The target is an Fe2OG dioxygenase domain-containing protein, or possibly one domain of it. Its binding site spans exposed strands, neighbouring loops and a helical stretch near the C-terminus.

Target sequence: MEVVNILPTPVAIIPCPFHSKVKETILAEIEEQEVNTLSYNANSKQLKHVGHYSILHDDERHGRFRNWCEQQAEYYAKEVKGDYIQETVQVTDSWYNISDKGGYQHPHQHANSYLSCIYYVNFDPNEDHVNTHFMKDENMHFPSMPSLHILRGKYTNYNQDNQVIVNEGELIIFPSQIIHGYGNNEGDNRITLSMNMMPTIVTNGDYGWRCVNLNKTERKKAFDFKGD

Starting design, an 84-residue minibinder: MDLLDLFASYALAFFNKKGEVTKIQLNLKNPEYEYTVIFDYDSKTGELTLIDKVIYDGNPGGQEIIDSPEAEEELKKLLDELFR

Backbone model:
């Protein structure tokens, strides 16, 4: 029996050259805002969110960092994935994940999104902060009767969970459909910033769509698409 | 309070082969819910006609379509605020 791997999924790892400033800004923002403890129904009780999904759309605090992330993601899309990006990619939502000891996040993916990124704001494996794991779940896209949630019988070279080794101040970029999450985090104050991105325009033959960001104050101008 | 300031939001403007916008998909997301709303768009008048909506549980462990009176009411307020 010959076995080959096909269709590899790339994950980019990119150090931010101004991490100290980004971290200072984020920690100050978290301190200013009362962070509500939010637990997704199936997620950890120790996972905290800031109460909105537009963190990076504060141009004054985050404009430089958001632009840097978008530049890295555009390069990843064009040069690593080889996708036809007519203009660029833009952040559509962004949120903090603050995990204390016992925090976890169930396997998931992001709908209505092209690329997802995680930035490691406060992260140290020597303080027992857990890495993000990437998983393959072939059954999530092909429902069947009966359910085909078949348990792993043994580990092989082809069925292990995968992770990338990251350091604090690194951005990872991956396709939004990849299943990811993390197990029990064993250290306090593990802080990441997550974001999703959409291309600004997609064309498919004779038609397409344009993605308009509504997270700005001039939202009404975004709906003026009148022709003649 | 401006309810829309609590949401990450974007719109997809779908265009035909002539470059005319014919459909708009609106996506609004907070920690509890994600709303996808689809309108027909008249490129001559700018009028929007609601044709579909889907409400998702914001739970990242699985995206489930839900039926929630609270979410329906919130979405109505969001659309009223957005198109006011």
């Amino acid at each position: 029996m010959e076995v080959v791997n096909i269709l590899p999924t790339p994950v980019a790892i990119i150090p931010c050259p101004f991490h100290s400033k980004v971290k200072e800004t984020i920690l100050a923002e978290i301190e200013e805002q009362e962070v509500n403890t939010l637990s997704y129904n199936a997620n950890s009780k120790q996972l905290k969110h800031v109460g909105h999904y537009s963190i990076l759309h504060d141009d004054e605090r985050h404009g430089r960092f958001r632009n840097w992330c978008e530049q890295q993601a555009e390069y990843y899309a064009k040069e690593v994935k080889g996708d036809y990006i007519q203009e660029t990619v833009q952040v559509t939502d962004s949120w903090y994940n603050i995990s204390d000891k016992g925090g976890y996040q169930h396997p998931h993916q992001h709908a209505n999104s092209y690329l997802s990124c995680i930035y490691y704001v406060n992260f140290d494996p020597n303080e027992d902060h857990v890495n993000t794991h990437f998983m393959k779940d072939e059954n999530m896209h092909f429902p069947s009767m009966p359910s085909l949630h078949i348990l792993r019988g043994k580990y092989t070279n082809y069925n292990q969970d995968n992770q990338v080794i990251v350091n604090e101040g690194e951005l990872i970029i991956f396709p939004s459909q990849i299943i990811h999450g993390y197990g029990n985090n064993e250290g306090d104050n593990r802080i990441t910033l997550s974001m999703n991105m959409m291309p600004t325009i997609v064309t498919n033959g004779d038609y397409g769509w344009r993605c308009v960001n509504l997270n700005k104050t001039e939202r009404k101008k975004a709906f003026d698409f009148k022709g003649d | 309070m401006d309810l829309l300031d609590l949401f990450a939001s974007y719109a997809l403007a779908f265009f035909n082969k002539k470059g005319e916008v014919t459909k708009i998909q609106l996506n609004l997301k907070n920690p509890e819910y994600e709303y996808t709303v689809i309108f027909d768009y008249d490129s001559k008048t700018g009028e929007l006609t609601l044709i579909d909506k889907v409400i998702y549980d914001g739970n990242p462990g699985g995206q489930e379509i839900i039926d929630s009176p609270e979410a329906e009411e919130e979405l109505k307020k969001l659309l009223d605020e957005l198109f006011r």

All structures and binding outcomes here are computed, and none comes from an experiment. The binder's first strand pairs with the target's backbone from Gly208 to Leu214. Each variant edits the binder and is compared with the baseline, the best design so far.

## Variant 1

What happens with Leu6→Val, Phe15→Leu and Pro31→Leu?

Prediction: Binding is about unchanged. On the first strand, Leu15 keeps the backbone hydrogen bond to the target's Gly208 and still touches Trp209, but loses the ring's reach to Ile201, Thr203 and Tyr207. In the loops, Val6 stays peripheral, while Leu31 trades the target's Leu38 for Asn36 and Gly51. Gains and losses may cancel, and the baseline stays.

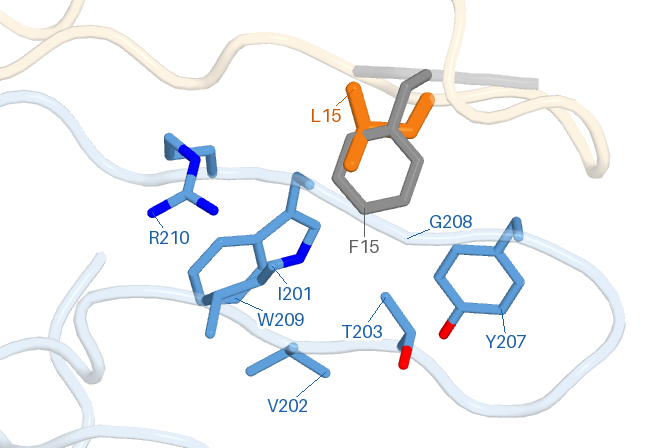
Phe15→Leu near the target's Ile201, Thr203 and Trp209, with the old side chain gray, the new one orange and target residues blue. Only one of the repeated predictions is pictured each time, with dashes for its possible hydrogen bonds; the text follows the consensus of the predictions, so the two can differ.

## Variant 2

How do Phe7→Met, Ala8→Leu and Phe14→Glu fare?

Prediction: This variant binds far more weakly. Ala8 fits against the target's Tyr53 and Asp93, whereas Leu8 lies on Leu214. Met7 trades a backbone hydrogen bond to the target's Ser54 for contact with His52, and Glu14 only grazes Trp209. Binder Ser9 also loses its backbone pairing with Leu214, suggesting that the strand's start is displaced, though no edit is isolated.

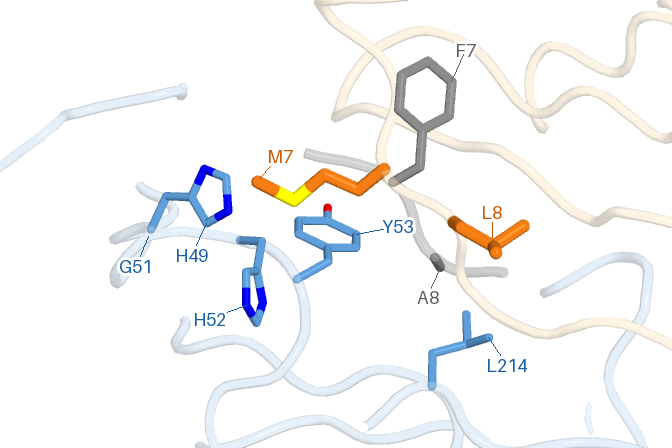
Ala8→Leu and Phe7→Met near the target's His52, Tyr53 and Leu214, with the old binder laid onto the new pose.

## Variant 3

What about Tyr10→Glu, Ser43→Val and Gly58→Asp?

Prediction: Together they impair binding. On the first strand, Glu10 still touches the target's Thr92 and Cys211, but lacks tyrosine's contact with Met198 and hydrogen bond to the Asn112 backbone. A charge probably suits this partly nonpolar surface poorly. In the loops, Val43 loses backbone pairing with the target's Gly227, while Asp58 gains a hydrogen bond to Tyr53.

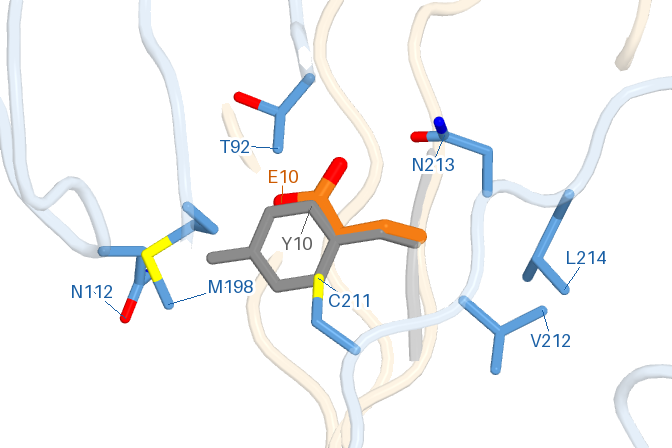
Tyr10→Glu beside the target's Thr92, Asn112, Met198 and Cys211.

## Variant 4

What does Phe15→Arg do alone?

Prediction: The design is a poorer binder. Arg15 keeps the backbone bond to the target's Gly208 and forms a salt bridge with Asp228, but leaves the patch around Ile201 and Trp209. The ion pair apparently cannot replace nonpolar contact, some of which leucine retains in variant 1.

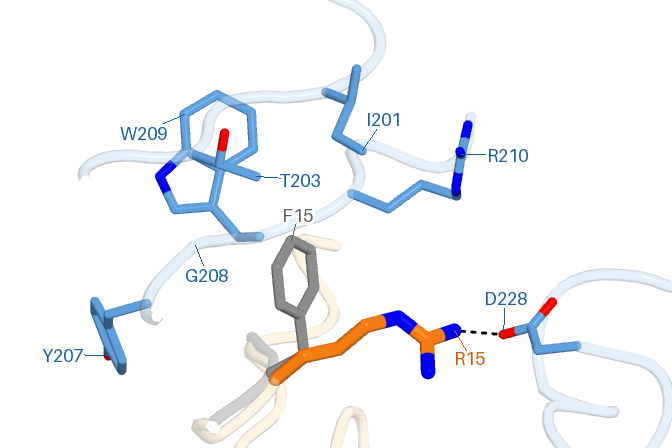
Phe15→Arg with the target's Ile201, Trp209 and Asp228.

## Variant 5

Where do Leu4→Phe, Ala8→Ile and Phe15→Leu lead?

Prediction: Binding is greatly impaired. Phe4, in the opening loop, still lies against the target's Arg219 but loses the backbone hydrogen bond to it. Leu15 now rests only on Gly208. Ile8, like Leu8, leaves the target's Tyr53 and Asp93 for Leu214. Since Leu15 is tolerated in variant 1, excess bulk at position 8 is a plausible cause.

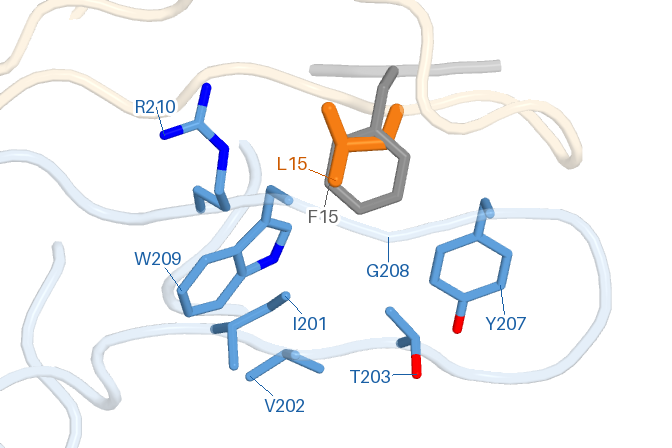
Phe15→Leu near the target's Ile201, Gly208 and Trp209.

## Variant 6

Does Gly58→Asn make a difference?

Prediction: Binding holds roughly steady. The loop glycine has no lasting target contact, and asparagine merely brushes the target's Tyr53. Binder Ser9 loses its side-chain hydrogen bond to Asn215 at no evident cost.

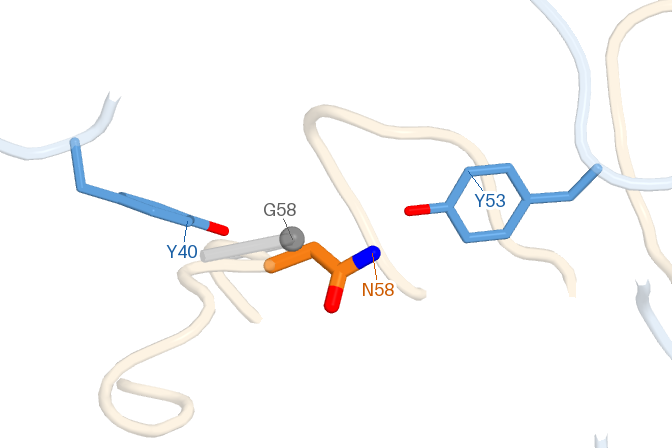
Gly58→Asn near the target's Tyr40 and Tyr53.

## Variant 7

What follows from Asn30→Tyr?

Prediction: The variant binds about as tightly as the baseline. Either residue in this loop only skims the target's Tyr53, so the ring finds little to cover. Binder Pro31 also slips off Tyr53, and Ile24 off Phe223.

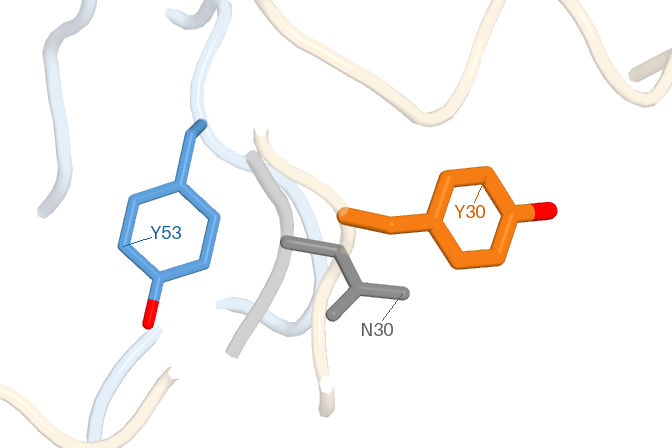
Asn30→Tyr beside the target's Tyr53.

## Variant 8

How does the design take Leu12→Tyr, Asn16→Tyr and Tyr41→Phe?

Prediction: There is no appreciable change. On the first strand, Tyr12 adds the target's Met198 to its contacts with Trp209 and Cys211, but binder Tyr10 loses Met198 and its Asn112 bond. Loop residue Tyr16 settles on the target's Asp206 and Tyr207. On the third strand, Phe41 still touches Phe225 but has no hydroxyl to bond with the target's backbone. These exchanges may balance.

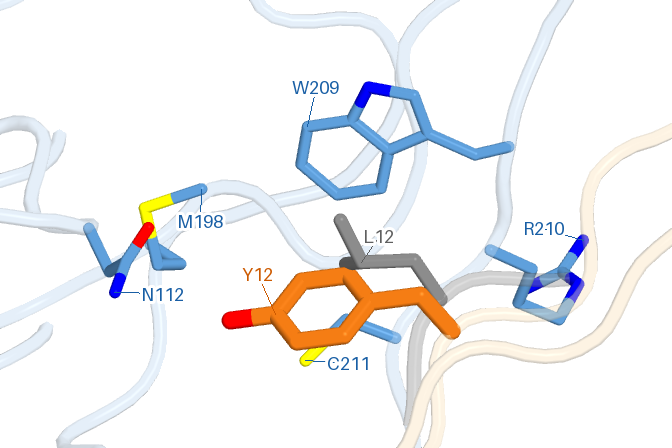
Leu12→Tyr with the target's Met198, Trp209 and Cys211.

## Variant 9

What comes of Leu4→Pro, Ser9→Asp and Tyr10→Leu?

Prediction: The result is a much poorer binder. Pro4 loses hold of the target's Arg219. Asp9 forms a salt bridge with that arginine, but binder Asp5 loses its own, and position 9 no longer bonds to Asn215. Leu10, like Glu10, misses the target's Met198 and Asn112, hinting that nonpolar character alone cannot replace tyrosine's length and hydroxyl.

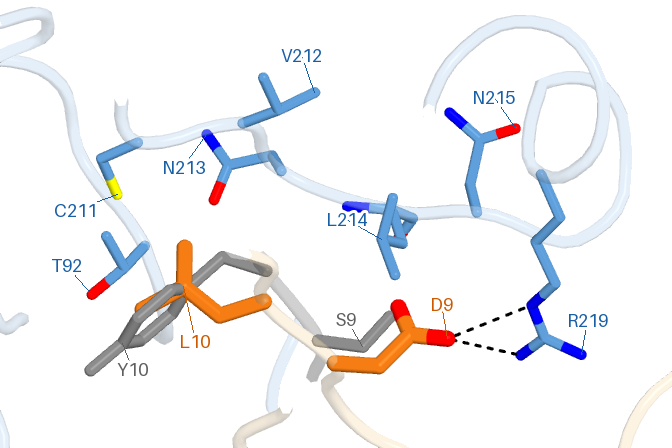
Tyr10→Leu and Ser9→Asp near the target's Thr92, Cys211, Asn215 and Arg219.

## Variant 10

What is the effect of Tyr10→Leu, Phe15→Gly and Arg84→Gln?

Prediction: Binding is far weaker, and the complex is too uncertain for new contacts to be read. In the baseline, terminal Arg84 makes a backbone hydrogen bond to the target's Lys220, while Tyr10 and Phe15 lie near opposite ends of the first strand. Removing both rings plausibly leaves that strand poorly anchored.

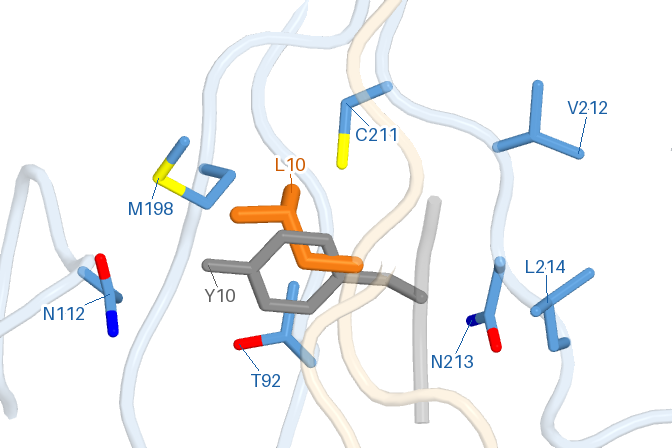
Tyr10→Leu near the target's Thr92, Met198 and Cys211, with the variant laid onto the baseline's pose.

## Variant 11

How does Ser9→Ala compare?

Prediction: It binds more tightly and becomes the baseline. Ala9 keeps the backbone bonds to the target's Leu214 and Asn215, giving up only the hydroxyl's bond to Asn215. No new contact explains the gain, but a methyl may suit nonpolar Leu214 better than a hydroxyl that must shed water.

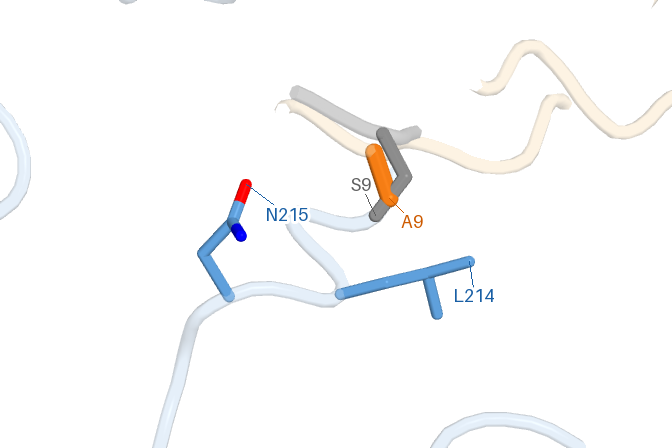
Ser9→Ala beside the target's Leu214 and Asn215.

## Variant 12

Does Pro60→Glu alter binding?

Prediction: Binding stays much the same, so the edit is dropped. The loop proline lightly touches the target's Gln105, His108 and His110. Glutamate rests on His108 without a salt bridge, apparently adding little.

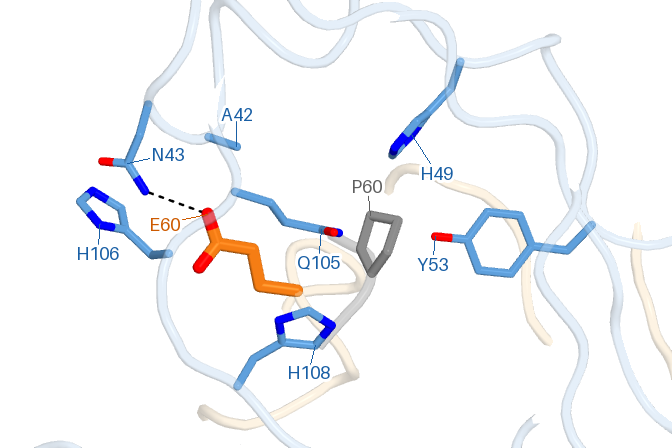
Pro60→Glu near the target's Gln105 and His108.

## Variant 13

What do Leu6→Asp, Ala13→Leu and Pro31→Ala bring?

Prediction: They improve binding, and all three join the baseline. On the first strand, Leu13 keeps its backbone pairing with the target's Arg210 and extends alanine's contact with Phe225 to Val212 and Phe223. Asp6 remains marginal beside the target's His52, and Ala31 keeps Gly51 but loses Tyr53. Binder Thr36 replaces Glu34 in bonding to Asn112. Filling the hydrophobic patch is the likeliest benefit, though Leu13 is not tested alone.

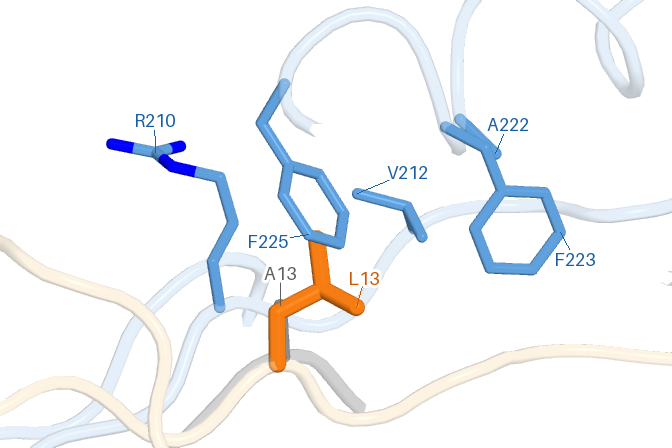
Ala13→Leu with the target's Val212, Phe223 and Phe225.

## Variant 14

What happens with Phe14→Gln?

Prediction: Binding is essentially level, and the baseline stands. The ring lies on the target's Trp209, which glutamine scarcely reaches, so this strand contact seems dispensable. Binder Leu4 and Asp5 lose their polar bonds to Arg219, while Phe7 gains a backbone bond to Asn215.

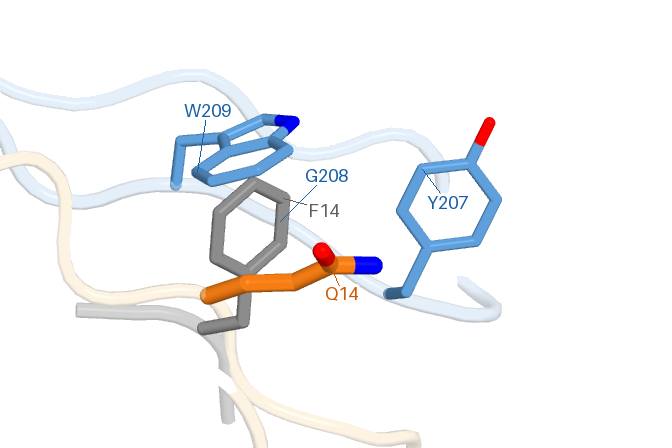
Phe14→Gln near the target's Tyr207, Gly208 and Trp209.

## Variant 15

How does Phe7→Leu fare?

Prediction: It makes no clear difference and is not kept. In this baseline, the loop phenylalanine only brushes the target's Ser54 and Asn215. Leu7 makes a backbone hydrogen bond to Arg219 while binder Asp5 loses its salt bridge there, perhaps an even trade.

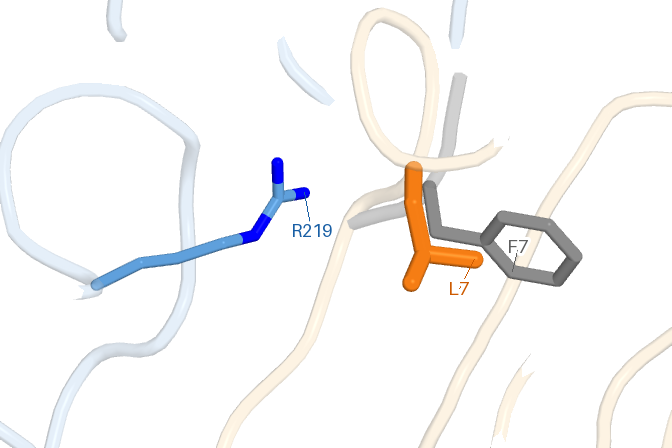
Phe7→Leu beside the target's Arg219.

## What the target wants

The best design is variant 13, which carries Leu6→Asp, Ser9→Ala, Ala13→Leu and Pro31→Ala and is predicted to bind more tightly than the start.

Final design: MDLLDDFAAYALLFFNKKGEVTKIQLNLKNAEYEYTVIFDYDSKTGELTLIDKVIYDGNPGGQEIIDSPEAEEELKKLLDELFR

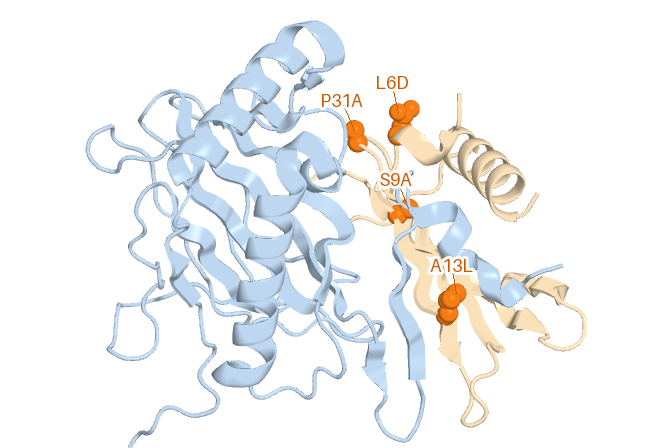
The final complex, with the target pale blue, the binder pale orange and side chains that differ from the start as orange spheres.

The predictions favor a binder strand paired with the target's Gly208 to Leu214, with side chains sized to each patch. They favor alanine at binder position 9, against the target's Leu214, and probably at position 8, against Tyr53 and Asp93. Position 10 appears to need tyrosine, reaching the target's Met198 and Asn112. Leucine at 13 appears to suit the target's Val212, Phe223 and Phe225, and position 15 prefers a sizeable nonpolar residue near Ile201 and Trp209.

Binder positions 7, 14, 30, 58 and 60 tolerate at least some substitution. Arginine at 15 is best avoided, as probably are bulk at 8, loss of the ring at 10 and glycine at 15. In these models, a new salt bridge is no substitute for a well-fitted nonpolar contact.